Interviewer: The target is an ArsR/SmtB family metalloregulator transcription factor from the Agrobacterium tumefaciens complex.

Target sequence: MQSCKISNYDDAARFLFVLANSKRLTMLRLLLSTEIQVGELANMTDLSPSATSQHLALMRTSGLVKTRREAQTVYYSCDSVAIERFLEMLHKLPLSVEPDPEC

Starting nanobody, numbered sequentially like the target: QVQLQESGGGLVQAGGSLRLSCAASERTFRTLAVGWFRQGPGKEREFAAAIFELTGKTYYADSVKGRFTISRDNDKNTVYLQMNSLKPDDTAVYYCAAAVRLRYGDYYRPENYAYWGQGTQVTVSS

A model of the two together, with the target as the first chain:
């Protein structure tokens, strides 16, 4: 008996899982527009440096953010055209917080 | 192109209050932050307050902290600066500015702001 194979959406679902967090989306939008240290990013997103580092580690491991070291400082940024287009599309989507009664 | 228009300036007695408004022609995905800067007589333009559009996080210069409050209208393209307990030293032209990019997150540096309003005069009499 052959087991059911996972379809071609496994990588897409993993990618979307990383993006399915409001703080990580906010960090990516900021990092597209500013190259900053973890402490400053934490302040901008109203998180602890520890929580911010955990989000950054996940996004860096997933290839979504880059680092650059200058002396004793590590700067984070995002230069992904795919992420930029994705976030721009999200901004344009007619998202509604009110439930549709038809379902 | 974002166009910014300040309003609400004027003459007020020390201890008084004013509310400045900054209307934007449109609110775009690319606007990262809106800031208020001021330039007093014989002084350089200095940071007063900023709000990040995505997070609503606010920042203030030490000289205005506790007296000024920056806020925004969720349904309008307008940012406000509520100025309380005004002092003669607050006399300045107040500028609204919008940043698309911020080098190193430096919201307090006027050179990081791409769009500027015309300015509105605030005069605080002693």
């Amino acid at each position: 008996m052959q087991s059911c194979k996972i379809s071609n959406y496994d990588d897409a679902a993993r990618f979307l899982f990383v993006l399915a967090n409001s703080k990580r989306l906010t960090m990516l939008r900021l990092l597209l527009s500013t190259e900053i240290q973890v402490g400053e990013l934490a302040n901008m997103t109203d998180l602890s440096p520890s929580a911010t580092s955990q989000h950054l580690a996940l996004m860096r491991t997933s290839g979504l953010v880059k680092t650059r070291r200058e002396a004793q400082t590590v700067y984070y940024s995002c230069d992904s055209v795919a992420i930029e287009r994705f976030l721009e599309m999200l901004h344009k989507l007619p998202l509604s917080v009110e439930p549709d009664p038809e379902c | 192109q974002v166009q910014l228009q300040e309003s609400g300036g004027g003459l007020v007695q020390a201890g008084g209050s004013l509310r400045l408004s900054c209307a934007a022609s449109e609110r775009t995905f690319r606007t990262l932050a809106v800031g208020w800067f001021r330039q007093g007589p014989g002084k350089e333009r200095e940071f007063a307050a900023a709000i990040f559009e995505l997070t609503g996080k606010t920042y203030y210069a030490d000289s205005v902290k506790g007296r000024f409050t920056i806020s925004r209208d969720n349904d309008k393209n307008t940012v406000y600066l509520q100025m309380n307990s005004l002092k003669p030293d607050d006399t300045a032209v107040y500028y609204c500015a919008a940043a698309v990019r911020l080098r190193y997150g430096d919201y307090y540096r006027p050179e990081n702001y791409a769009y500027w309003g015309q300015g509105t005069q605030v005069t605080v009499s002693s």

Designer: The structures here are all models, so any effect on binding is a prediction and not a measurement.

Interviewer: What does the first candidate, L102P in the binder's CDR3, do?

Designer: It is predicted to diminish binding. Neither version has a reliable placement on the target, so contacts cannot explain why. Proline restricts the backbone and removes its amide hydrogen, which may suit this loop poorly. We keep the starting sequence as the working design.

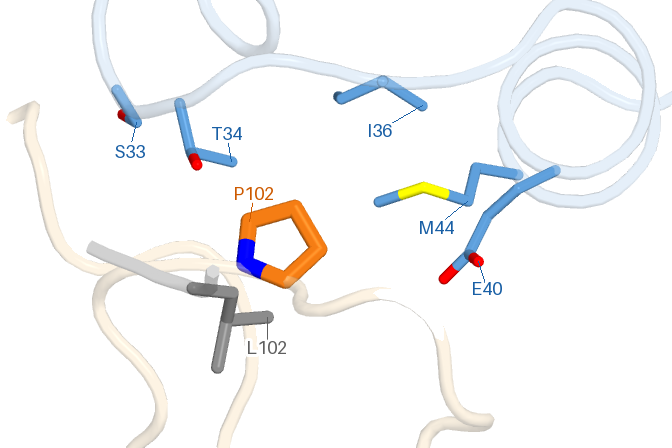
L102P near target S33, T34 and I36, with the old side chain in gray, the new one in orange and target residues in blue. Throughout, dashed lines are the polar contacts of just the one model drawn; a bond that most other predictions lack is treated as absent in the text.

Interviewer: And F29W, in CDR1?

Designer: Predicted affinity increases, and this becomes the working design. With phenylalanine the complex is uncertain. With tryptophan it takes a definite shape: the binder's W29 rests against target R29, L87, E88 and H91, and its backbone hydrogen-bonds to that arginine. The larger ring plausibly covers enough of this helical surface to anchor the loop.

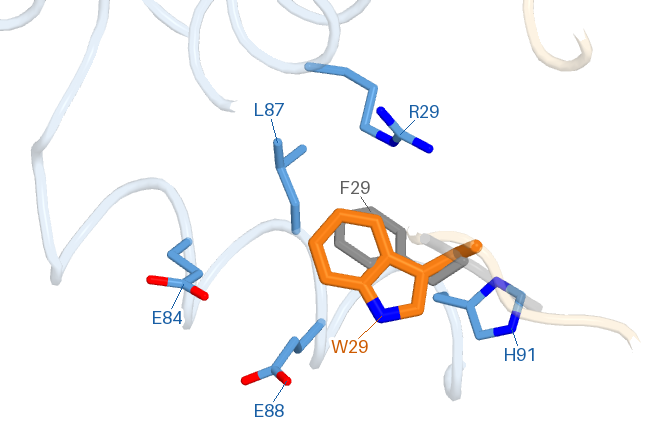
F29W beside target R29, L87, E88 and H91.

Interviewer: What about W29S at the same position?

Designer: That is predicted to be very damaging. The model no longer settles on a binding arrangement. Serine is far too small to span the four target residues that tryptophan touches, which probably costs the loop its anchor. W29 stays.

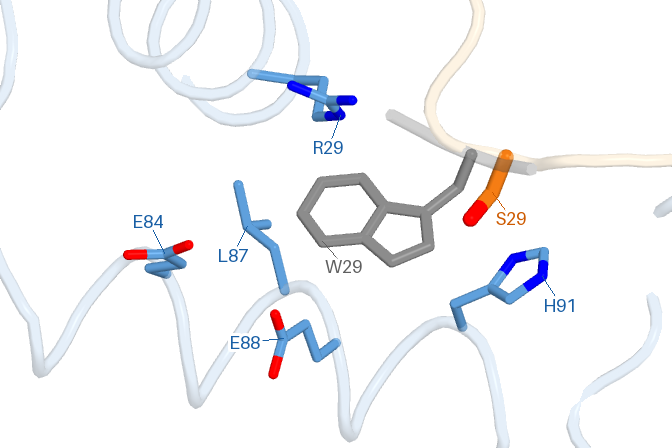
W29S with target R29, L87, E88 and H91.

Interviewer: How does L102H in CDR3 fare?

Designer: Predicted binding is sharply reduced. In the working design, the binder's L102 makes a backbone-to-backbone hydrogen bond with target S33 and another backbone bond to T34. With histidine, no dependable complex emerges. Histidine could make the same backbone bonds, so they don't explain the loss; leucine may help shape the loop.

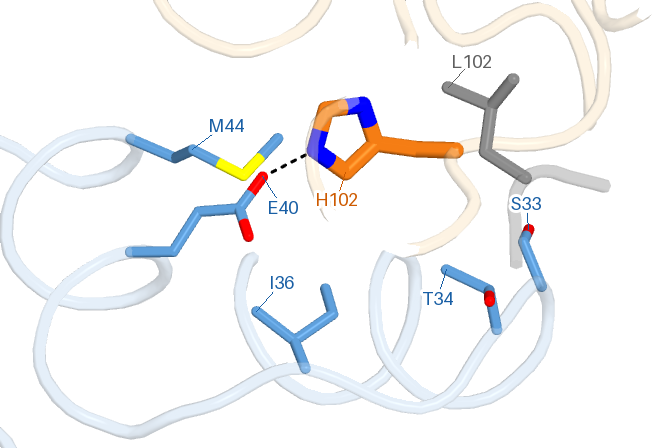
L102H near target S33 and T34.

Interviewer: What happens with Y104L, two residues along?

Designer: Predicted affinity decreases, so tyrosine stays. The binder's Y104 pairs its backbone with target E35, hydrogen-bonds to R68 and E70, and lies against Y75. Leucine lacks both ring and hydroxyl, but its placement is too uncertain to tell whether either loss matters.

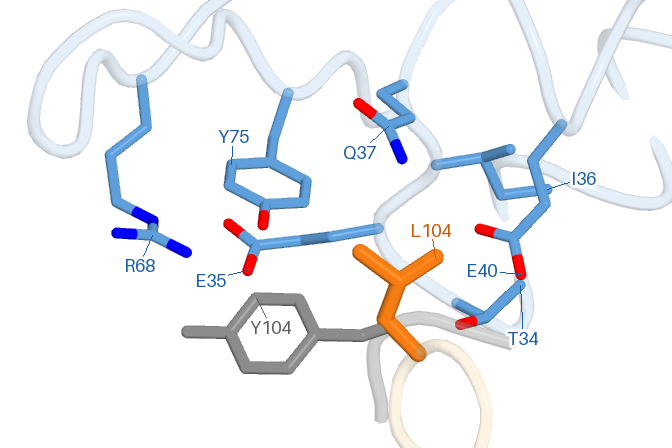
Y104L among target E35, R68 and Y75.

Interviewer: Over in CDR2, what is the effect of T55L?

Designer: It is predicted to diminish binding. The binder's T55 only grazes target T26 and M44, and the leucine candidate has no well-defined position on the target. Such light contact explains little, though a small, polar residue may fit this loop better than a bulkier hydrophobic one.

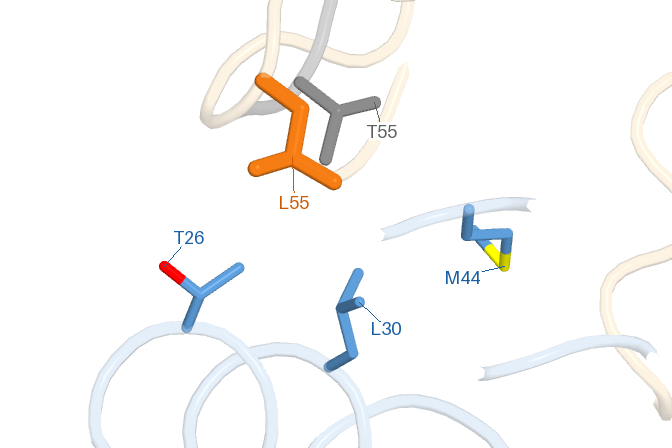
T55L near target T26, L30 and M44.

Interviewer: And its neighbor, L54D?

Designer: Predicted binding is greatly improved, and the mutation joins the working design. Leucine lies against target T26, R29 and L30. Aspartate keeps only the contact with R29, but adds a salt bridge to it. The binder's W29 also gains a hydrogen bond to target E88. Pairing with the arginine's positive charge appears to be worth more than the nonpolar contact given up.

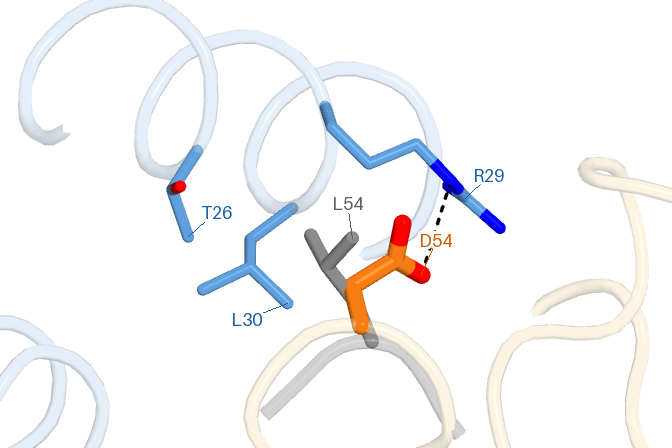
L54D facing target T26, R29 and L30.

Interviewer: What does L102F do in CDR3?

Designer: Predicted affinity decreases, and we keep leucine. Phenylalanine preserves the backbone pairing with target S33, but leans on T34 where leucine has a backbone hydrogen bond. Further along the binder, Y104 loses its contacts with target E70 and Y75, and G105 loses its backbone bond to T34. The ring seems to push the loop out of alignment.

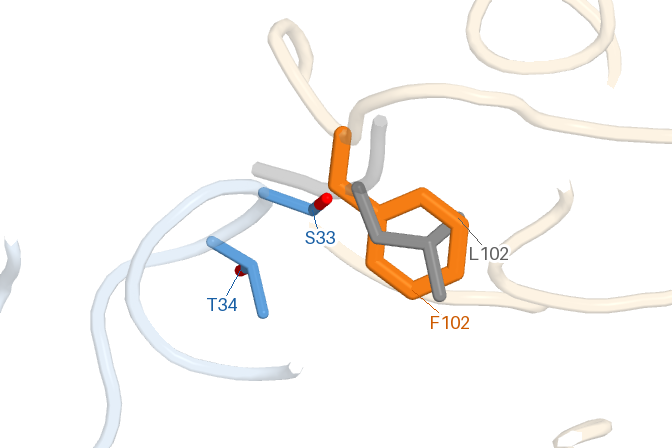
L102F beside target S33 and T34.

Interviewer: How about W29N in CDR1?

Designer: It is predicted to be severely damaging. Tryptophan now touches target L32 as well as R29, L87, E88 and H91, and hydrogen-bonds to E88. Asparagine can donate a hydrogen bond too, yet it yields no trustworthy complex. A donor without the broad ring is apparently not enough.

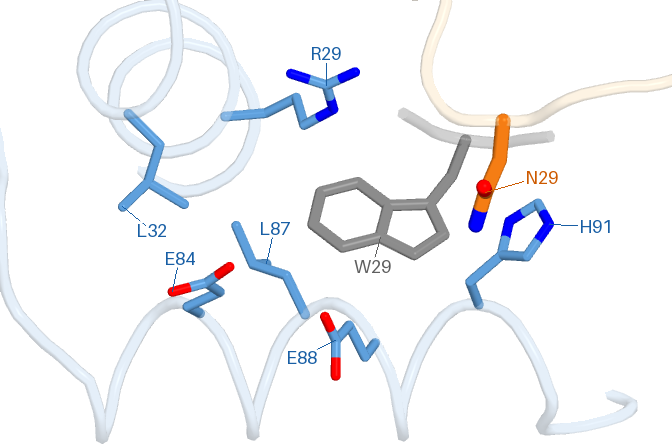
W29N with target R29, L32, L87, E88 and H91.

Interviewer: And W29Y?

Designer: Predicted binding is strongly reduced, so W29 remains. Tyrosine offers both a ring and a donor, but the model cannot place this candidate with confidence. The fit to target L87, E88 and H91 probably depends on tryptophan's two fused rings and the position of its NH.

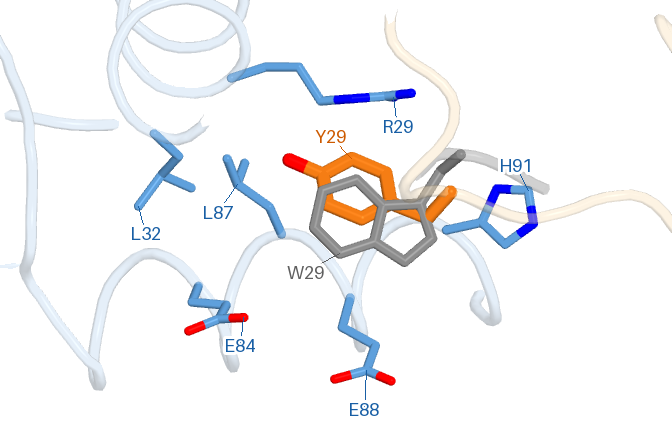
W29Y with target R29, L87, E88 and H91.

Interviewer: What comes of R103A in CDR3?

Designer: It is predicted to be tolerated, with binding essentially unchanged. Arginine and alanine each just brush target T34, so this side chain seems to contribute little. The binder's Y104 loses its hydrogen bond to target E70 at no evident cost. With nothing gained, the working design keeps arginine.

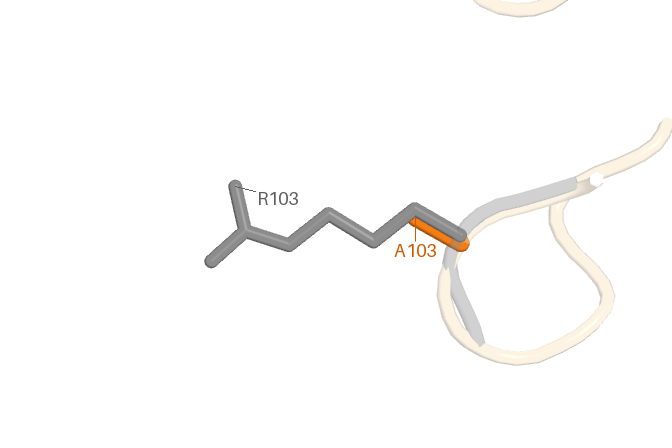
R103A, with no target residue close enough to be drawn.

Interviewer: What about the binder's L32N, in CDR1?

Designer: Predicted affinity drops steeply. The binder's leucine sits against target S33 and T34, the same stretch that CDR3 holds through its backbone. With asparagine, the docking becomes uncertain. Putting a polar amide there probably removes nonpolar packing that supports this part of the interface, so leucine stays.

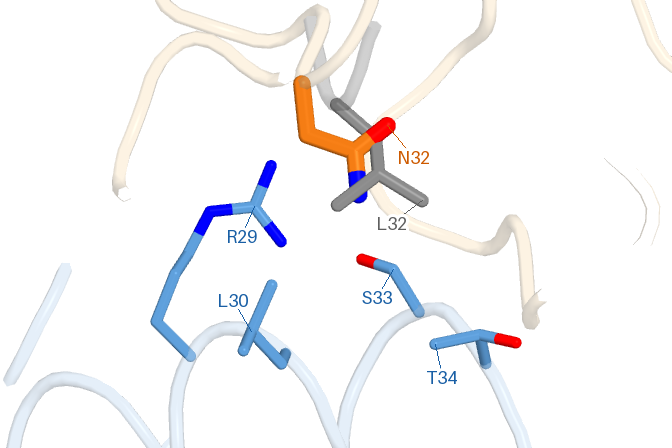
L32N, laid onto the earlier design's pose, near target S33 and T34.

Interviewer: How does T55M in CDR2 turn out?

Designer: It is predicted to be highly damaging. Threonine lightly touches target T26, L30 and M44, whereas methionine packs against M44. Meanwhile the binder's W29 loses its hydrogen bond to target E88. The longer side chain may shift the binder, gaining a local contact at the expense of the overall fit. We keep threonine.

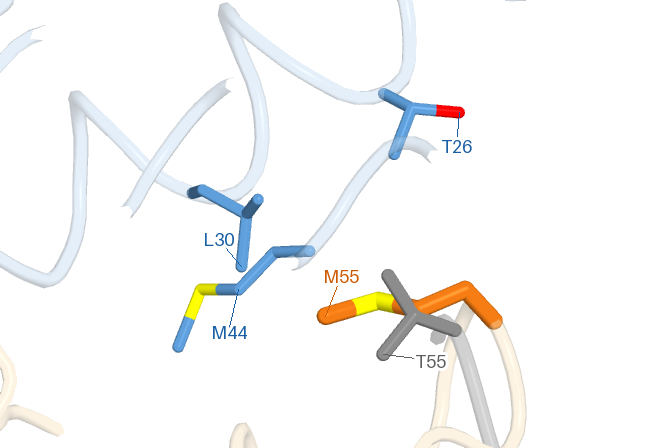
T55M near target T26, L30 and M44.

Interviewer: And G105F, in CDR3?

Designer: This mutation is predicted to boost binding, and we carry it forward. Glycine offers only a backbone hydrogen bond to target T34. Phenylalanine keeps that bond and lays its ring against T34, I36, E40 and M44. The binder's T55 and Y59 also settle onto M44, although Y104 loses its contacts with target E70 and Y75. Covering the hydrophobic surface of I36 and M44 likely outweighs those losses.

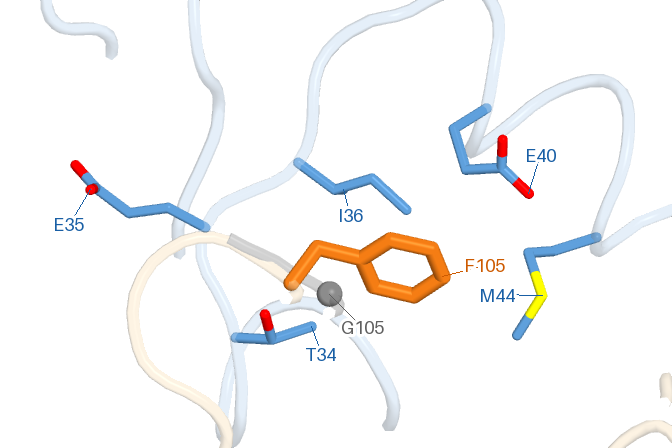
G105F against target T34, I36, E40 and M44.

Interviewer: What is the result of L102T?

Designer: Predicted binding is heavily reduced. Leucine's backbone bonds to target S33 and T34 give way to an unresolved complex. The contacts offer no clear cause, but proline, histidine, phenylalanine and threonine all fare worse here, which suggests that the loop relies on leucine's particular shape. It stays.

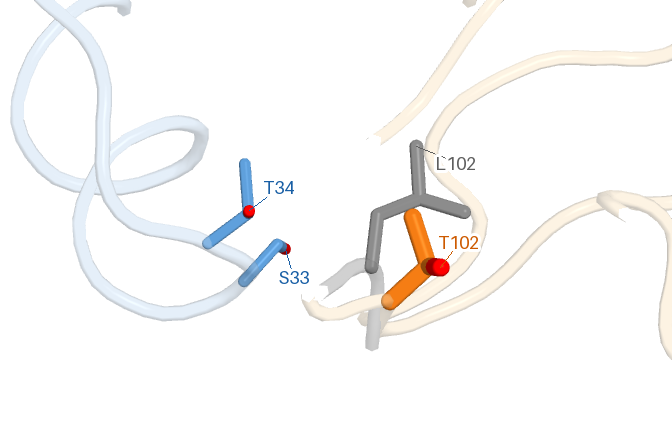
L102T beside target S33 and T34.

Interviewer: And R101G, just before it?

Designer: It is predicted to diminish binding substantially, so we retain arginine. The binder's R101 hydrogen-bonds to the backbone of target L32, and the glycine candidate finds no convincing placement. Glycine removes the side chain that makes this bond and adds flexibility to CDR3. Either change could be responsible.

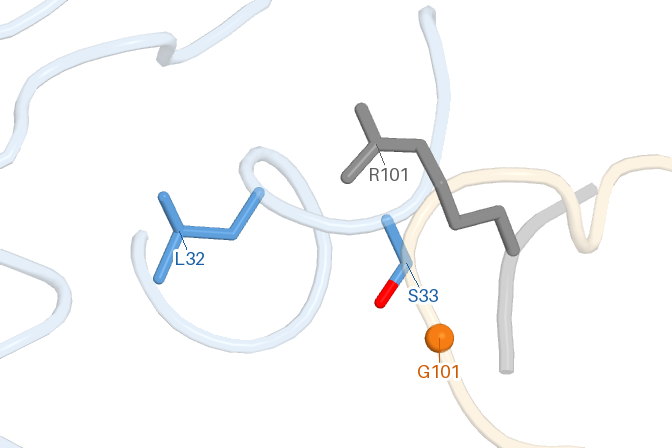
R101G near target L32 and S33.

Interviewer: What does Y104V do?

Designer: It is predicted to be advantageous and enters the working design. With F105 present, the binder's Y104 only skims target T34, E35 and R68. Valine packs against target Y75, and the binder's R103 gains a backbone pairing with E35. In exchange, target T34 loses packing from the binder's L32 and F105, and a backbone bond from L102.

Valine favors extended backbones, which may help the loop line up with target E35. Leucine is less inclined that way, but Y104L comes before L54D and G105F, so the two are not directly comparable.

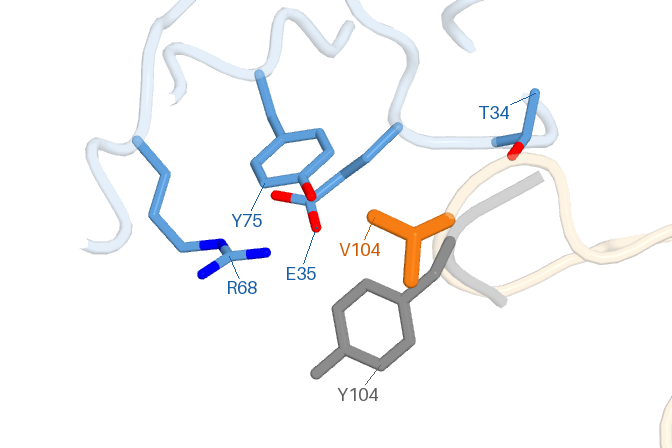
Y104V among target T34, E35, R68 and Y75.

Interviewer: Which design is best overall?

Designer: The one combining F29W, L54D, Y104V and G105F. Its predicted binding is greatly improved over the start, and its interface is modeled with confidence.

Final sequence: QVQLQESGGGLVQAGGSLRLSCAASERTWRTLAVGWFRQGPGKEREFAAAIFEDTGKTYYADSVKGRFTISRDNDKNTVYLQMNSLKPDDTAVYYCAAAVRLRVFDYYRPENYAYWGQGTQVTVSS

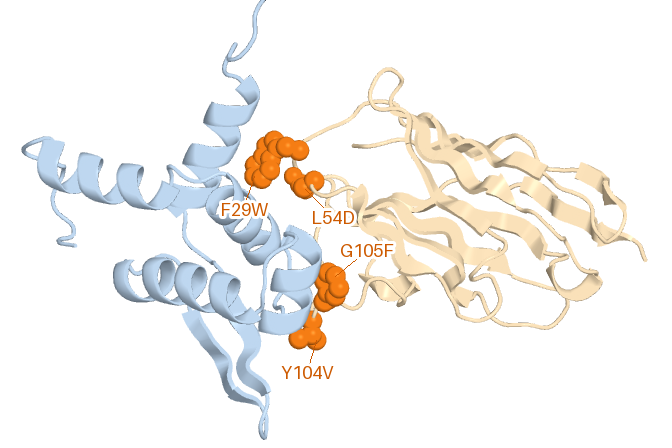
The whole final complex, with the target in pale blue, the binder in pale orange and the side chains that differ from the start as orange spheres.

Interviewer: So what does this target want from a binder?

Designer: The predictions favor holding three neighboring areas. On the helical surface around target R29, L87, E88 and H91, they favor tryptophan at binder position 29 and aspartate at 54, both engaging that arginine. The binder's R30 adds salt bridges to target E84 and E88, though no candidate tests it.

Along target L32 to E35, they favor backbone hydrogen bonds from CDR3, supported by arginine at binder position 101 and leucines at 102 and 32. Position 103 tolerates alanine. With F105 in place, a compact valine at 104 suits target Y75.

Over target I36, E40 and M44, they favor a hydrophobic ring at binder position 105. The binder's F52, T55, K57 and Y59 also gather around M44, with K57 forming a salt bridge to target D46 and Y59 hydrogen-bonding to E40.

The changes to avoid in the binder, on these predictions, are smaller side chains at 29, even aromatic ones, and longer hydrophobic ones at 55. The same goes for a polar residue like asparagine at 32, glycine at 101 and replacing leucine at 102.